# Antibody substitutions against a Sarcocystidae DNA-binding domain protein

The target is a double-stranded DNA-binding domain-containing protein from Sarcocystidae.

Target sequence: MQPEEFAAAARGGFGGDAEKAKAAEAQEAMRQQMEEQRRIMLRAVLTPEAQERLHRIQLVKADKAREVETLILQSAQRGRIADKVDEATLIELLQQTSAATAAKNQPKVTVRLGL

Starting antibody Fv, with heavy (HC) and light (LC) chains each numbered sequentially: VH: EVQLQQSGPELVKPGASVKMSCKASGYTFTSSDLHWVKQKPGQGLEWIGYINAKSGDTKYNEKFKGKATLTSDKSSSTAYMELSSLTSEDSAVYYCARIPLFSYWGQGTLVTVSA VL: DIVMTQSPATLSVTPGDRVSLSCRASQSIGNVLHWYRQKSHESPRLLIKYANLLQSGIPSRFSGSGSGSDFTLSINSVEPEDVGVYYCQNDWNDPYTFGSGTKLEIK

This is the structural model for those sequences.
Amino acid sequence: MQPEEFAAAARGGFGGDAEKAKAAEAQEAMRQQMEEQRRIMLRAVLTPEAQERLHRIQLVKADKAREVETLILQSAQRGRIADKVDEATLIELLQQTSAATAAKNQPKVTVRLGL
Amino acid sequence: EVQLQQSGPELVKPGASVKMSCKASGYTFTSSDLHWVKQKPGQGLEWIGYINAKSGDTKYNEKFKGKATLTSDKSSSTAYMELSSLTSEDSAVYYCARIPLFSYWGQGTLVTVSA
Amino acid sequence: DIVMTQSPATLSVTPGDRVSLSCRASQSIGNVLHWYRQKSHESPRLLIKYANLLQSGIPSRFSGSGSGSDFTLSINSVEPEDVGVYYCQNDWNDPYTFGSGTKLEIK
Repeated sequence: MQPEEFAAAARGGFGGDAEKAKAAEAQEAMRQQMEEQRRIMLRAVLTPEAQERLHRIQLVKADKAREVETLILQSAQRGRIADKVDEATLIELLQQTSAATAAKNQPKVTVRLGL
Repeated sequence: EVQLQQSGPELVKPGASVKMSCKASGYTFTSSDLHWVKQKPGQGLEWIGYINAKSGDTKYNEKFKGKATLTSDKSSSTAYMELSSLTSEDSAVYYCARIPLFSYWGQGTLVTVSA
Repeated sequence: DIVMTQSPATLSVTPGDRVSLSCRASQSIGNVLHWYRQKSHESPRLLIKYANLLQSGIPSRFSGSGSGSDFTLSINSVEPEDVGVYYCQNDWNDPYTFGSGTKLEIK
């Protein structure tokens, strides 16, 4: 038994740890590729003004932005959007996916920093 | 505020035609499809079709081809449905709706076909 | 045409009960299924998009589940204002058919 093979057997799967690390790297690379494809598709179905609005919302309400992005992509892939999503339409979708929270939620300038 | 204001109730004779309207306000009329839905008294919802408010393109439930005609007028932000060759089976409330991307329904137009 | 079958036709419950409304499509529609509620003398209201996306303004006691051909709308503690008729809608292929509805009543 080679020293490296013995060490792997002794640790209960040194080769298994390396294969888990490779699998994790492959999953992360696939995840990054899917995120890039999603960004490309969003750019194709949103007007520039809508893209800028959505980016600002991502900074403060990432979960809400993600939900609306998914809704837009699903609808566009099925041909259910009449035209590119403009800023006005994006604002309507944001209102439909949020209970009482306004899309214009901005940090208050006079509020304490313990935000 | 998004509103879909439908025309008033119609009492019509068998064999006649009726044209009802759905006036949109509070959003960009050309940004989404408008759907039409039939509901007979005490019964469920039946999808008639939709019109793409930008292109004027229509899609119909086959059951309503030759019965319903969908049109729109961008300049007045108004969609129309005409029902032809009316029978008692056409007596119903008819809704226009911005669905499912949004959750806006008109108040309905009651059509009563009576000999 | 895709036939949407809802059951039960009528459901009579006591406030606080957990209820489940069934919707079955005659073929797979993925997750492209929407739920509406219609209260007496009102237009329908969208509750849930794409099987499980709860709409803003709808109480969190409502939830949706399922995919393919079997879908469920759940209310984990029914309140009196939940009375009405619940419809599912196929949005996968035209005609975009609705189910026959489930009427929810309070005993």

All structures and outcomes below are computer predictions, and none was confirmed by experiment.

## The loop around target Arg80 and Ala82

Round 1 made HC D33L in CDR-H1, where the aspartate only grazed target Arg80 and Ala82. The result was a large predicted gain, and the substitution was kept. Leucine rested against both residues, probably suiting the alanine's methyl group and the arginine's hydrocarbon stem better than a short, charged side chain had.

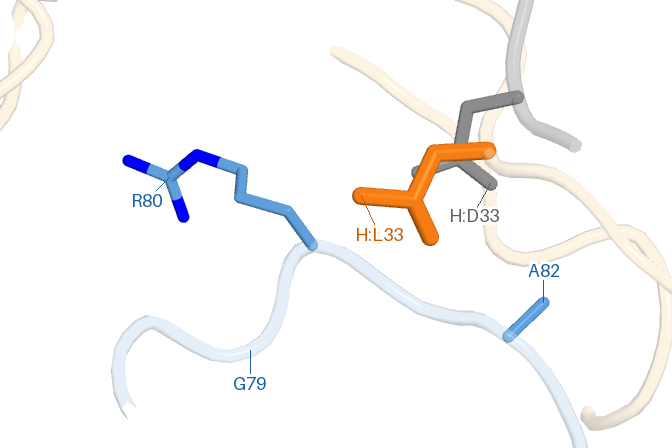
HC D33L near target Gly79, Arg80 and Ala82, with the old side chain gray, the new one orange and target residues blue. Throughout, dashed lines are the polar contacts of just the one model drawn; only those that persist from model to model count as bonds in the text.

## The helix around target Leu93 and Gln96

Round 2 combined HC F102Y + LC S56E. HC Phe102, in CDR-H3, lay against target Thr89, Glu92, Leu93 and Gln96, while LC Ser56, in CDR-L2, hydrogen-bonded to the backbones of target Gln95 and Gln96. Compared with the best design so far, the pair was predicted to be damaging. Tyrosine retained only Thr89 and Leu93, and glutamate lost the Gln95 bond, so either could have been responsible.

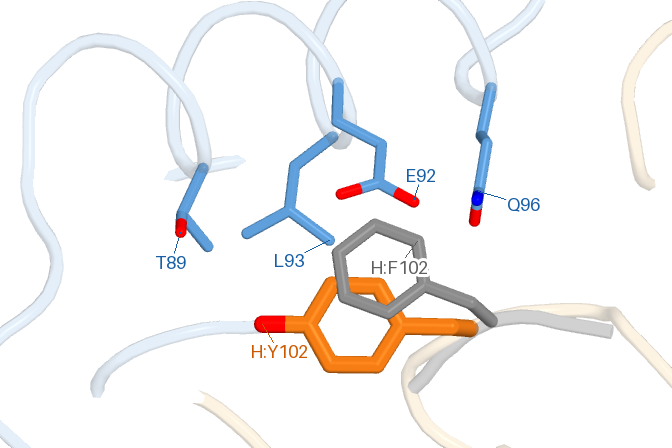
HC F102Y beside target Thr89, Glu92, Leu93 and Gln96.

Round 3 tried HC S32Y + LC S56I, replacing a CDR-H1 serine that brushed target Ala82 and the serine bonded to target Gln95 and Gln96. A large predicted loss followed. Tyrosine gained a hydrogen bond to target Thr89, while isoleucine gave up the Gln95 bond. These contacts did not readily explain so large a drop.

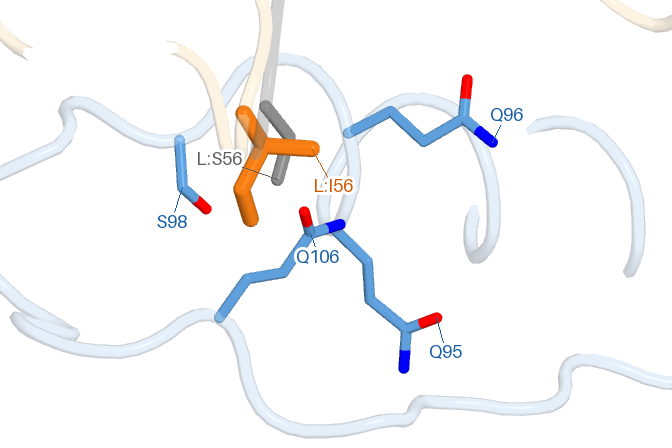
LC S56I near target Gln95, Gln96, Ser98 and Gln106, with the old binder superimposed on the new pose.

## CDR-L3 and target Arg80

In round 4, LC Y96H replaced a tyrosine that touched and hydrogen-bonded to target Arg80. It was predicted to be tolerated, with no real change, and was not kept. Histidine preserved both interactions, apparently serving as an equivalent polar ring.

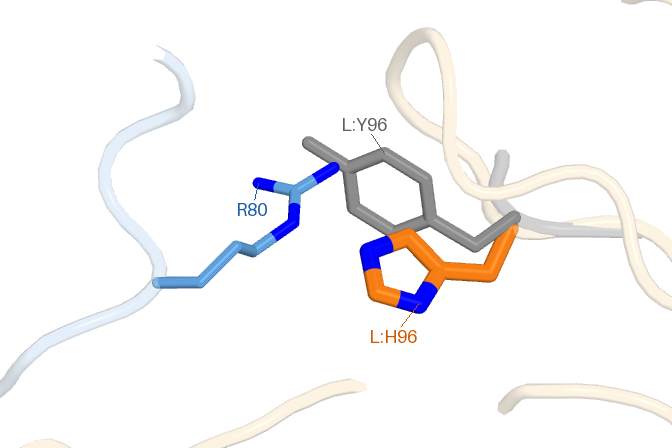
LC Y96H beside target Arg80, with the old binder superimposed on the new pose.

Round 5 made LC D91Q, at an aspartate that formed a salt bridge and a backbone hydrogen bond with target Arg80. This gave a predicted loss. Glutamine kept the backbone bond but replaced the salt bridge with a hydrogen bond, suggesting that the negative charge mattered.

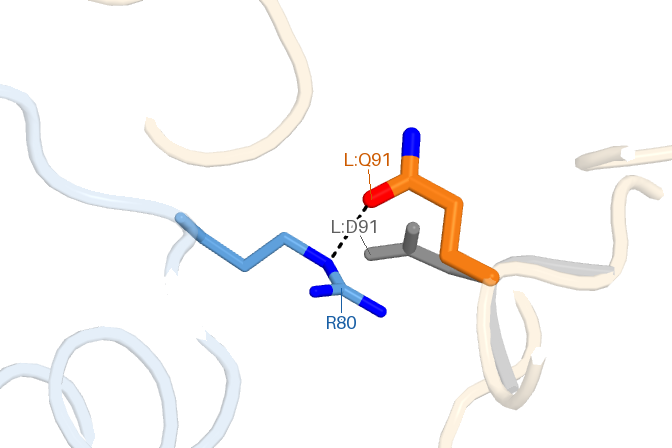
LC D91Q beside target Arg80.

## CDR-H3 and the target helix

Round 6 tested HC F102Y alone, at the ring touching target Thr89, Glu92, Leu93 and Gln96. It was predicted to be damaging. Tyrosine lay against only Thr89, though it added a backbone hydrogen bond with Gln96. Its hydroxyl may have unsettled a snug fit, which could also account for round 2.

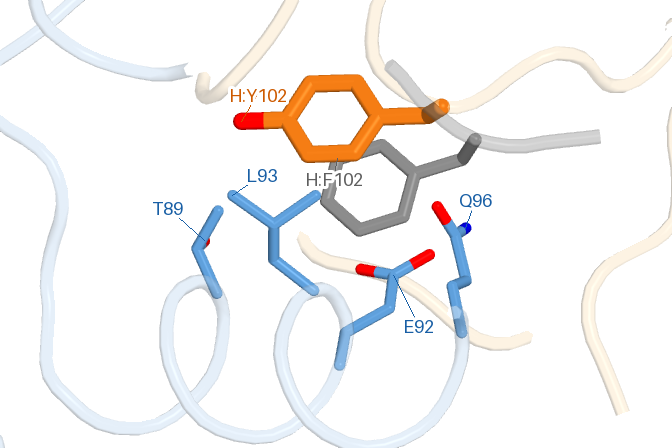
HC F102Y alone, beside target Thr89, Glu92, Leu93 and Gln96.

Round 7 replaced the same ring through HC F102R, and a predicted loss resulted. Arginine formed a salt bridge with target Glu92, but the pose shifted, HC Arg98 lost its own bridge to Glu92, and position 102 left target Leu93 and Gln96. The design seemed to have traded one bridge for another while sacrificing nonpolar contact.

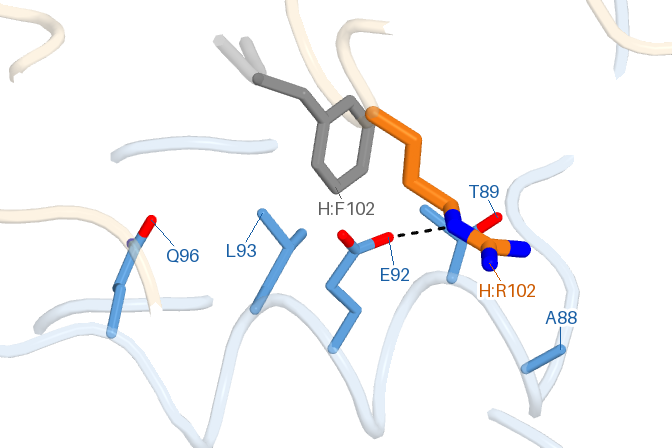
HC F102R near target Ala88, Thr89, Glu92, Leu93 and Gln96.

## CDR-H2 and CDR-L3 around the target loop

Round 8 paired HC A53P + LC D94N, in CDR-H2 and CDR-L3, where neither old residue touched the target consistently. The pair was predicted to be advantageous and was carried forward. Proline lightly touched target Ala82, and neighboring HC Asn52 gained a hydrogen bond to the Ala82 backbone, while LC Asn94 made no lasting contact. Proline may have stiffened its loop, but the two effects could not be separated.

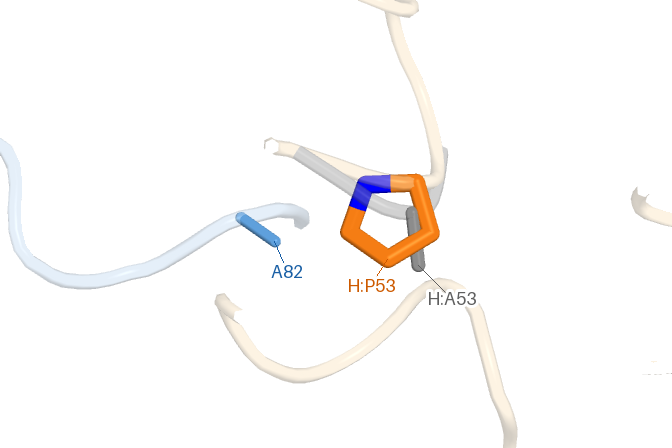
HC A53P beside target Ala82.

Round 9 made LC Y96I, at the tyrosine that touched and hydrogen-bonded to target Arg80. This brought a predicted gain and was kept. Isoleucine still touched Arg80, and LC Asn93 and Asn94 now hydrogen-bonded to it, although some bonds elsewhere disappeared. Since histidine had changed little, removing the ring may have let the loop settle around the arginine.

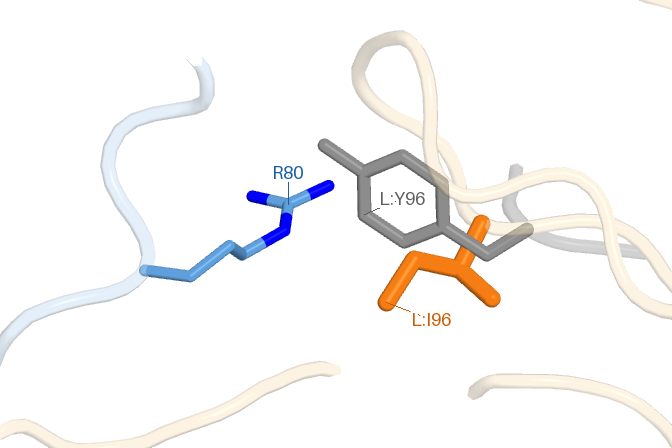
LC Y96I beside target Arg80.

## The patch around target Leu71

Round 10 combined HC L101S + LC L53I. HC Leu101, in CDR-H3, nestled against target Leu71, Ser75 and Leu93, and LC Leu53, in CDR-L2, also met Leu71. The pair was predicted to be severely damaging. Serine offered only a hydrogen bond to Ser75, and isoleucine just skimmed target Glu67 and Leu71. Together they probably left the hydrophobic patch poorly covered.

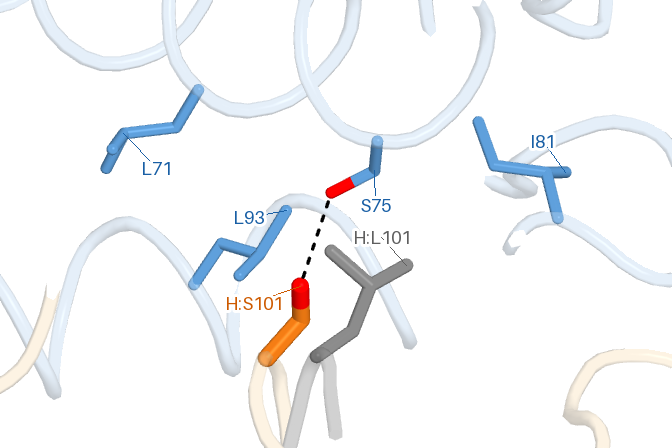
HC L101S near target Leu71, Ser75, Ile81 and Leu93.

## Polar contacts with target Ala82 and Gln74

Round 11 introduced HC N52F + LC N31F. The HC asparagine hydrogen-bonded to the backbone of target Ala82, and the LC asparagine, in CDR-L1, to target Gln74. The predicted loss was large. The pose shifted, with HC Phe52 against Ala82 and target Asp83, and LC Phe31 scarcely reaching Gln74. Both bonds vanished, suggesting that bulky nonpolar rings suited at least one site poorly.

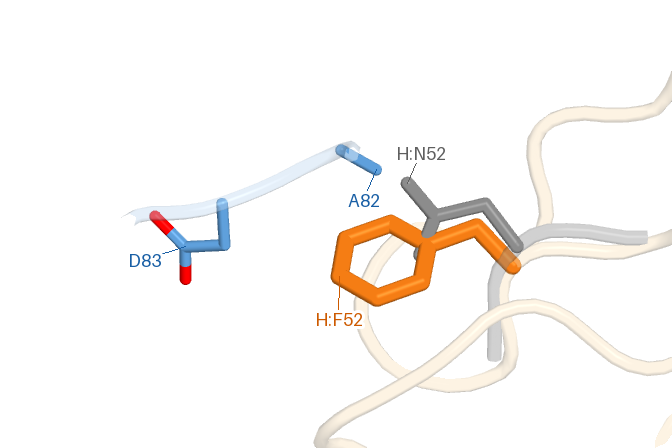
HC N52F near target Ala82 and Asp83, with the old binder superimposed on the new pose.

Round 12 tried HC N52E + LC L54F, changing that same HC asparagine and a CDR-L2 leucine with no stable target contact. This was predicted to be damaging. LC Phe54 gained a backbone hydrogen bond with target Ser98, but HC Glu52 lost the bond to target Ala82. That missing bond, shared with round 11, was a plausible but unisolated cause.

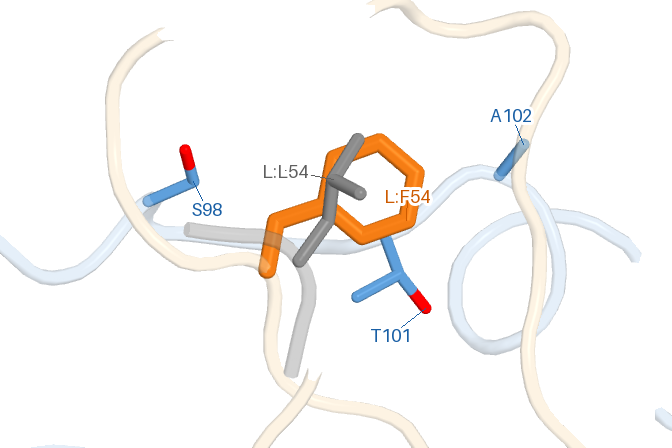
LC L54F near target Ser98, Thr101 and Ala102, with the old binder superimposed on the new pose.

## Target Arg78 and the interface rim

Round 13 made LC V32L in CDR-L1, where valine sat against target Arg78. It produced a predicted loss. Leucine kept that contact, but LC Tyr50 lost its bond to the backbone of target Ser75, perhaps because the longer side chain crowded the site.

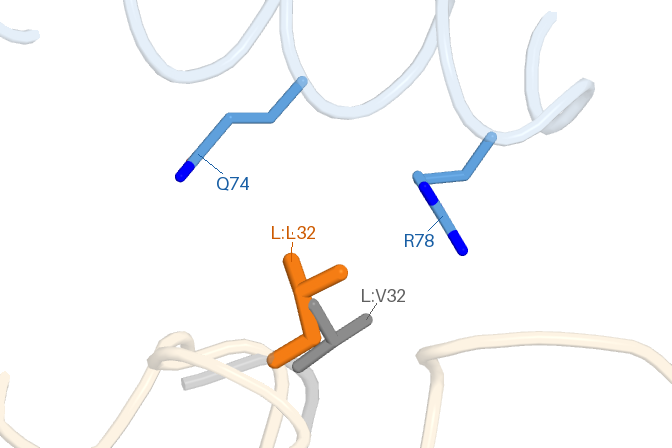
LC V32L near target Gln74 and Arg78.

In round 14, LC N52D changed a CDR-L2 residue without regular target contact. It was predicted to be tolerated but brought no benefit, and was set aside. Aspartate also stayed clear of the target, likely leaving its charge with little influence.

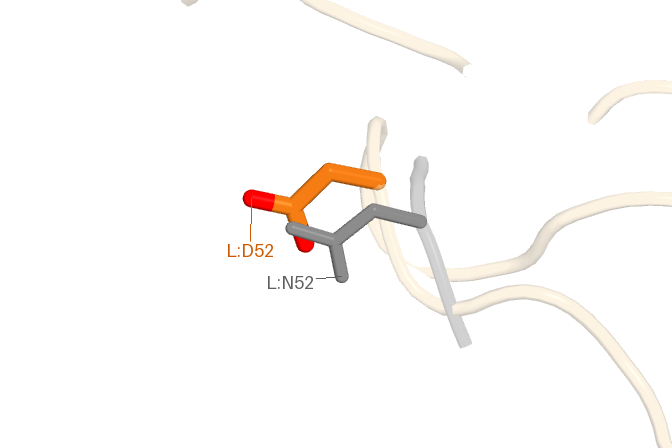
LC N52D, with no target residue close enough to show.

Round 15 made HC T30S in CDR-H1, where threonine had only glancing contact with target Ala82 and Asp83. The prediction was essentially unchanged, and threonine stayed. Serine made the same faint contacts, so the methyl group appeared dispensable.

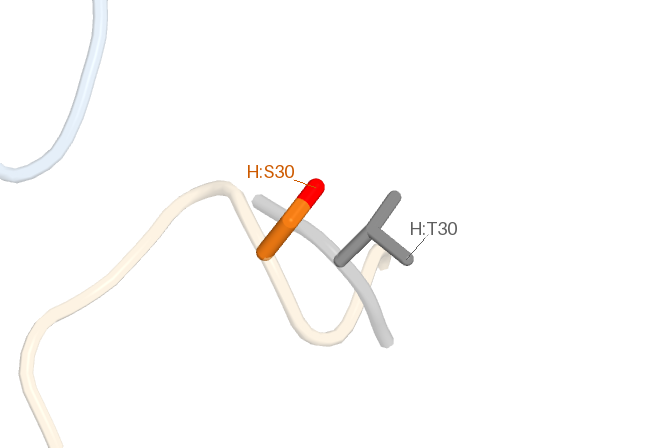
HC T30S, with no target residue near enough to draw.

## Side chains facing target Arg80, Asp83 and Glu92

Round 16 tested LC I96L, at the isoleucine touching target Arg80. It was predicted to be tolerated, without a gain, and was not adopted. Leucine touched Arg80 more lightly, while a backbone bond to that arginine passed from LC Asn93 to LC Asp91. Either aliphatic shape seemed to serve.

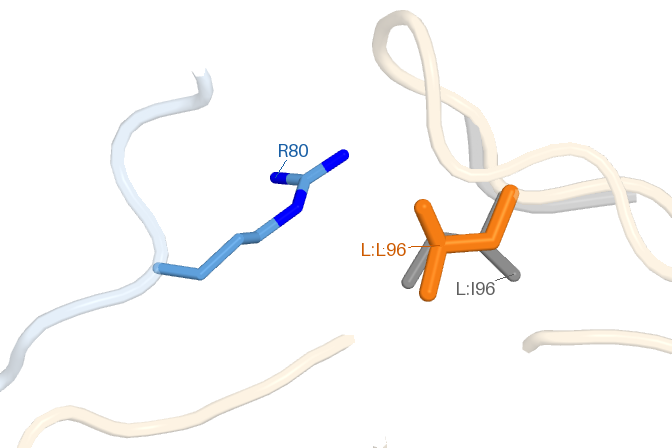
LC I96L beside target Arg80.

Round 17 combined HC K54L + HC F102N. The CDR-H2 lysine formed a salt bridge with target Asp83, and the phenylalanine covered target Thr89, Glu92, Leu93 and Gln96. A large predicted loss resulted. Leucine touched Asp83 without a bridge, while asparagine hydrogen-bonded to Glu92 and the Thr89 backbone but left Gln96. The new bonds apparently could not offset losing both the charge and the ring.

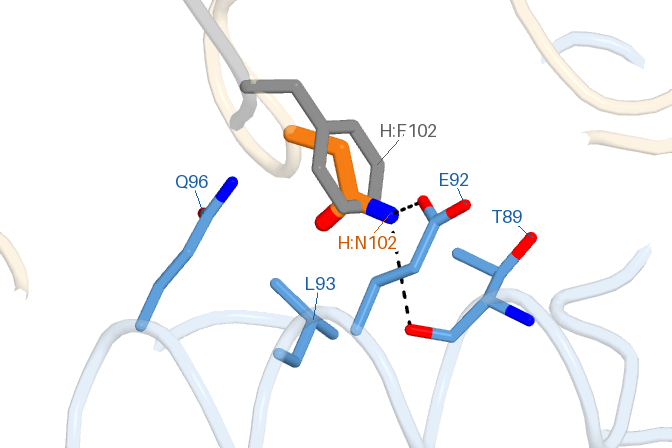
HC F102N beside target Thr89, Glu92, Leu93 and Gln96.

## What this target wants from a binder

The best design overall carried HC D33L + HC A53P + LC D94N + LC Y96I. It represented a large predicted gain over the start, with a moderately confident modelled interface.

Final sequence: VH: EVQLQQSGPELVKPGASVKMSCKASGYTFTSSLLHWVKQKPGQGLEWIGYINPKSGDTKYNEKFKGKATLTSDKSSSTAYMELSSLTSEDSAVYYCARIPLFSYWGQGTLVTVSA VL: DIVMTQSPATLSVTPGDRVSLSCRASQSIGNVLHWYRQKSHESPRLLIKYANLLQSGIPSRFSGSGSGSDFTLSINSVEPEDVGVYYCQNDWNNPITFGSGTKLEIK

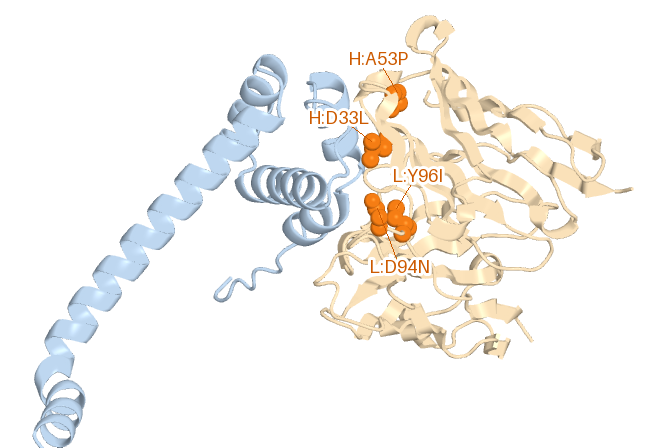
The final complex, with the target pale blue, the binder pale orange and side chains that differ from the start as orange spheres.

At the target's Arg80–Ala82 loop, the predictions favor leucine at HC 33, a negative charge at LC 91, and isoleucine or leucine at LC 96. Against the target helices, they favor phenylalanine at HC 102 beside Leu93 and compact valine at LC 32 beside Arg78.

Paired substitutions give less certain support for leucines at HC 101 and LC 53 over target Leu71, asparagine at HC 52 for the target Ala82 backbone, and lysine at HC 54 opposite target Asp83. HC Arg98 and LC Tyr50, never varied, also anchor the modelled interface at target Glu92 and Ser75, respectively.

The predictions argue against neutralizing LC 91, enlarging LC 32 or putting polar groups at HC 102. Above all, they discourage trading well-fitted nonpolar contacts for a new hydrogen bond or salt bridge.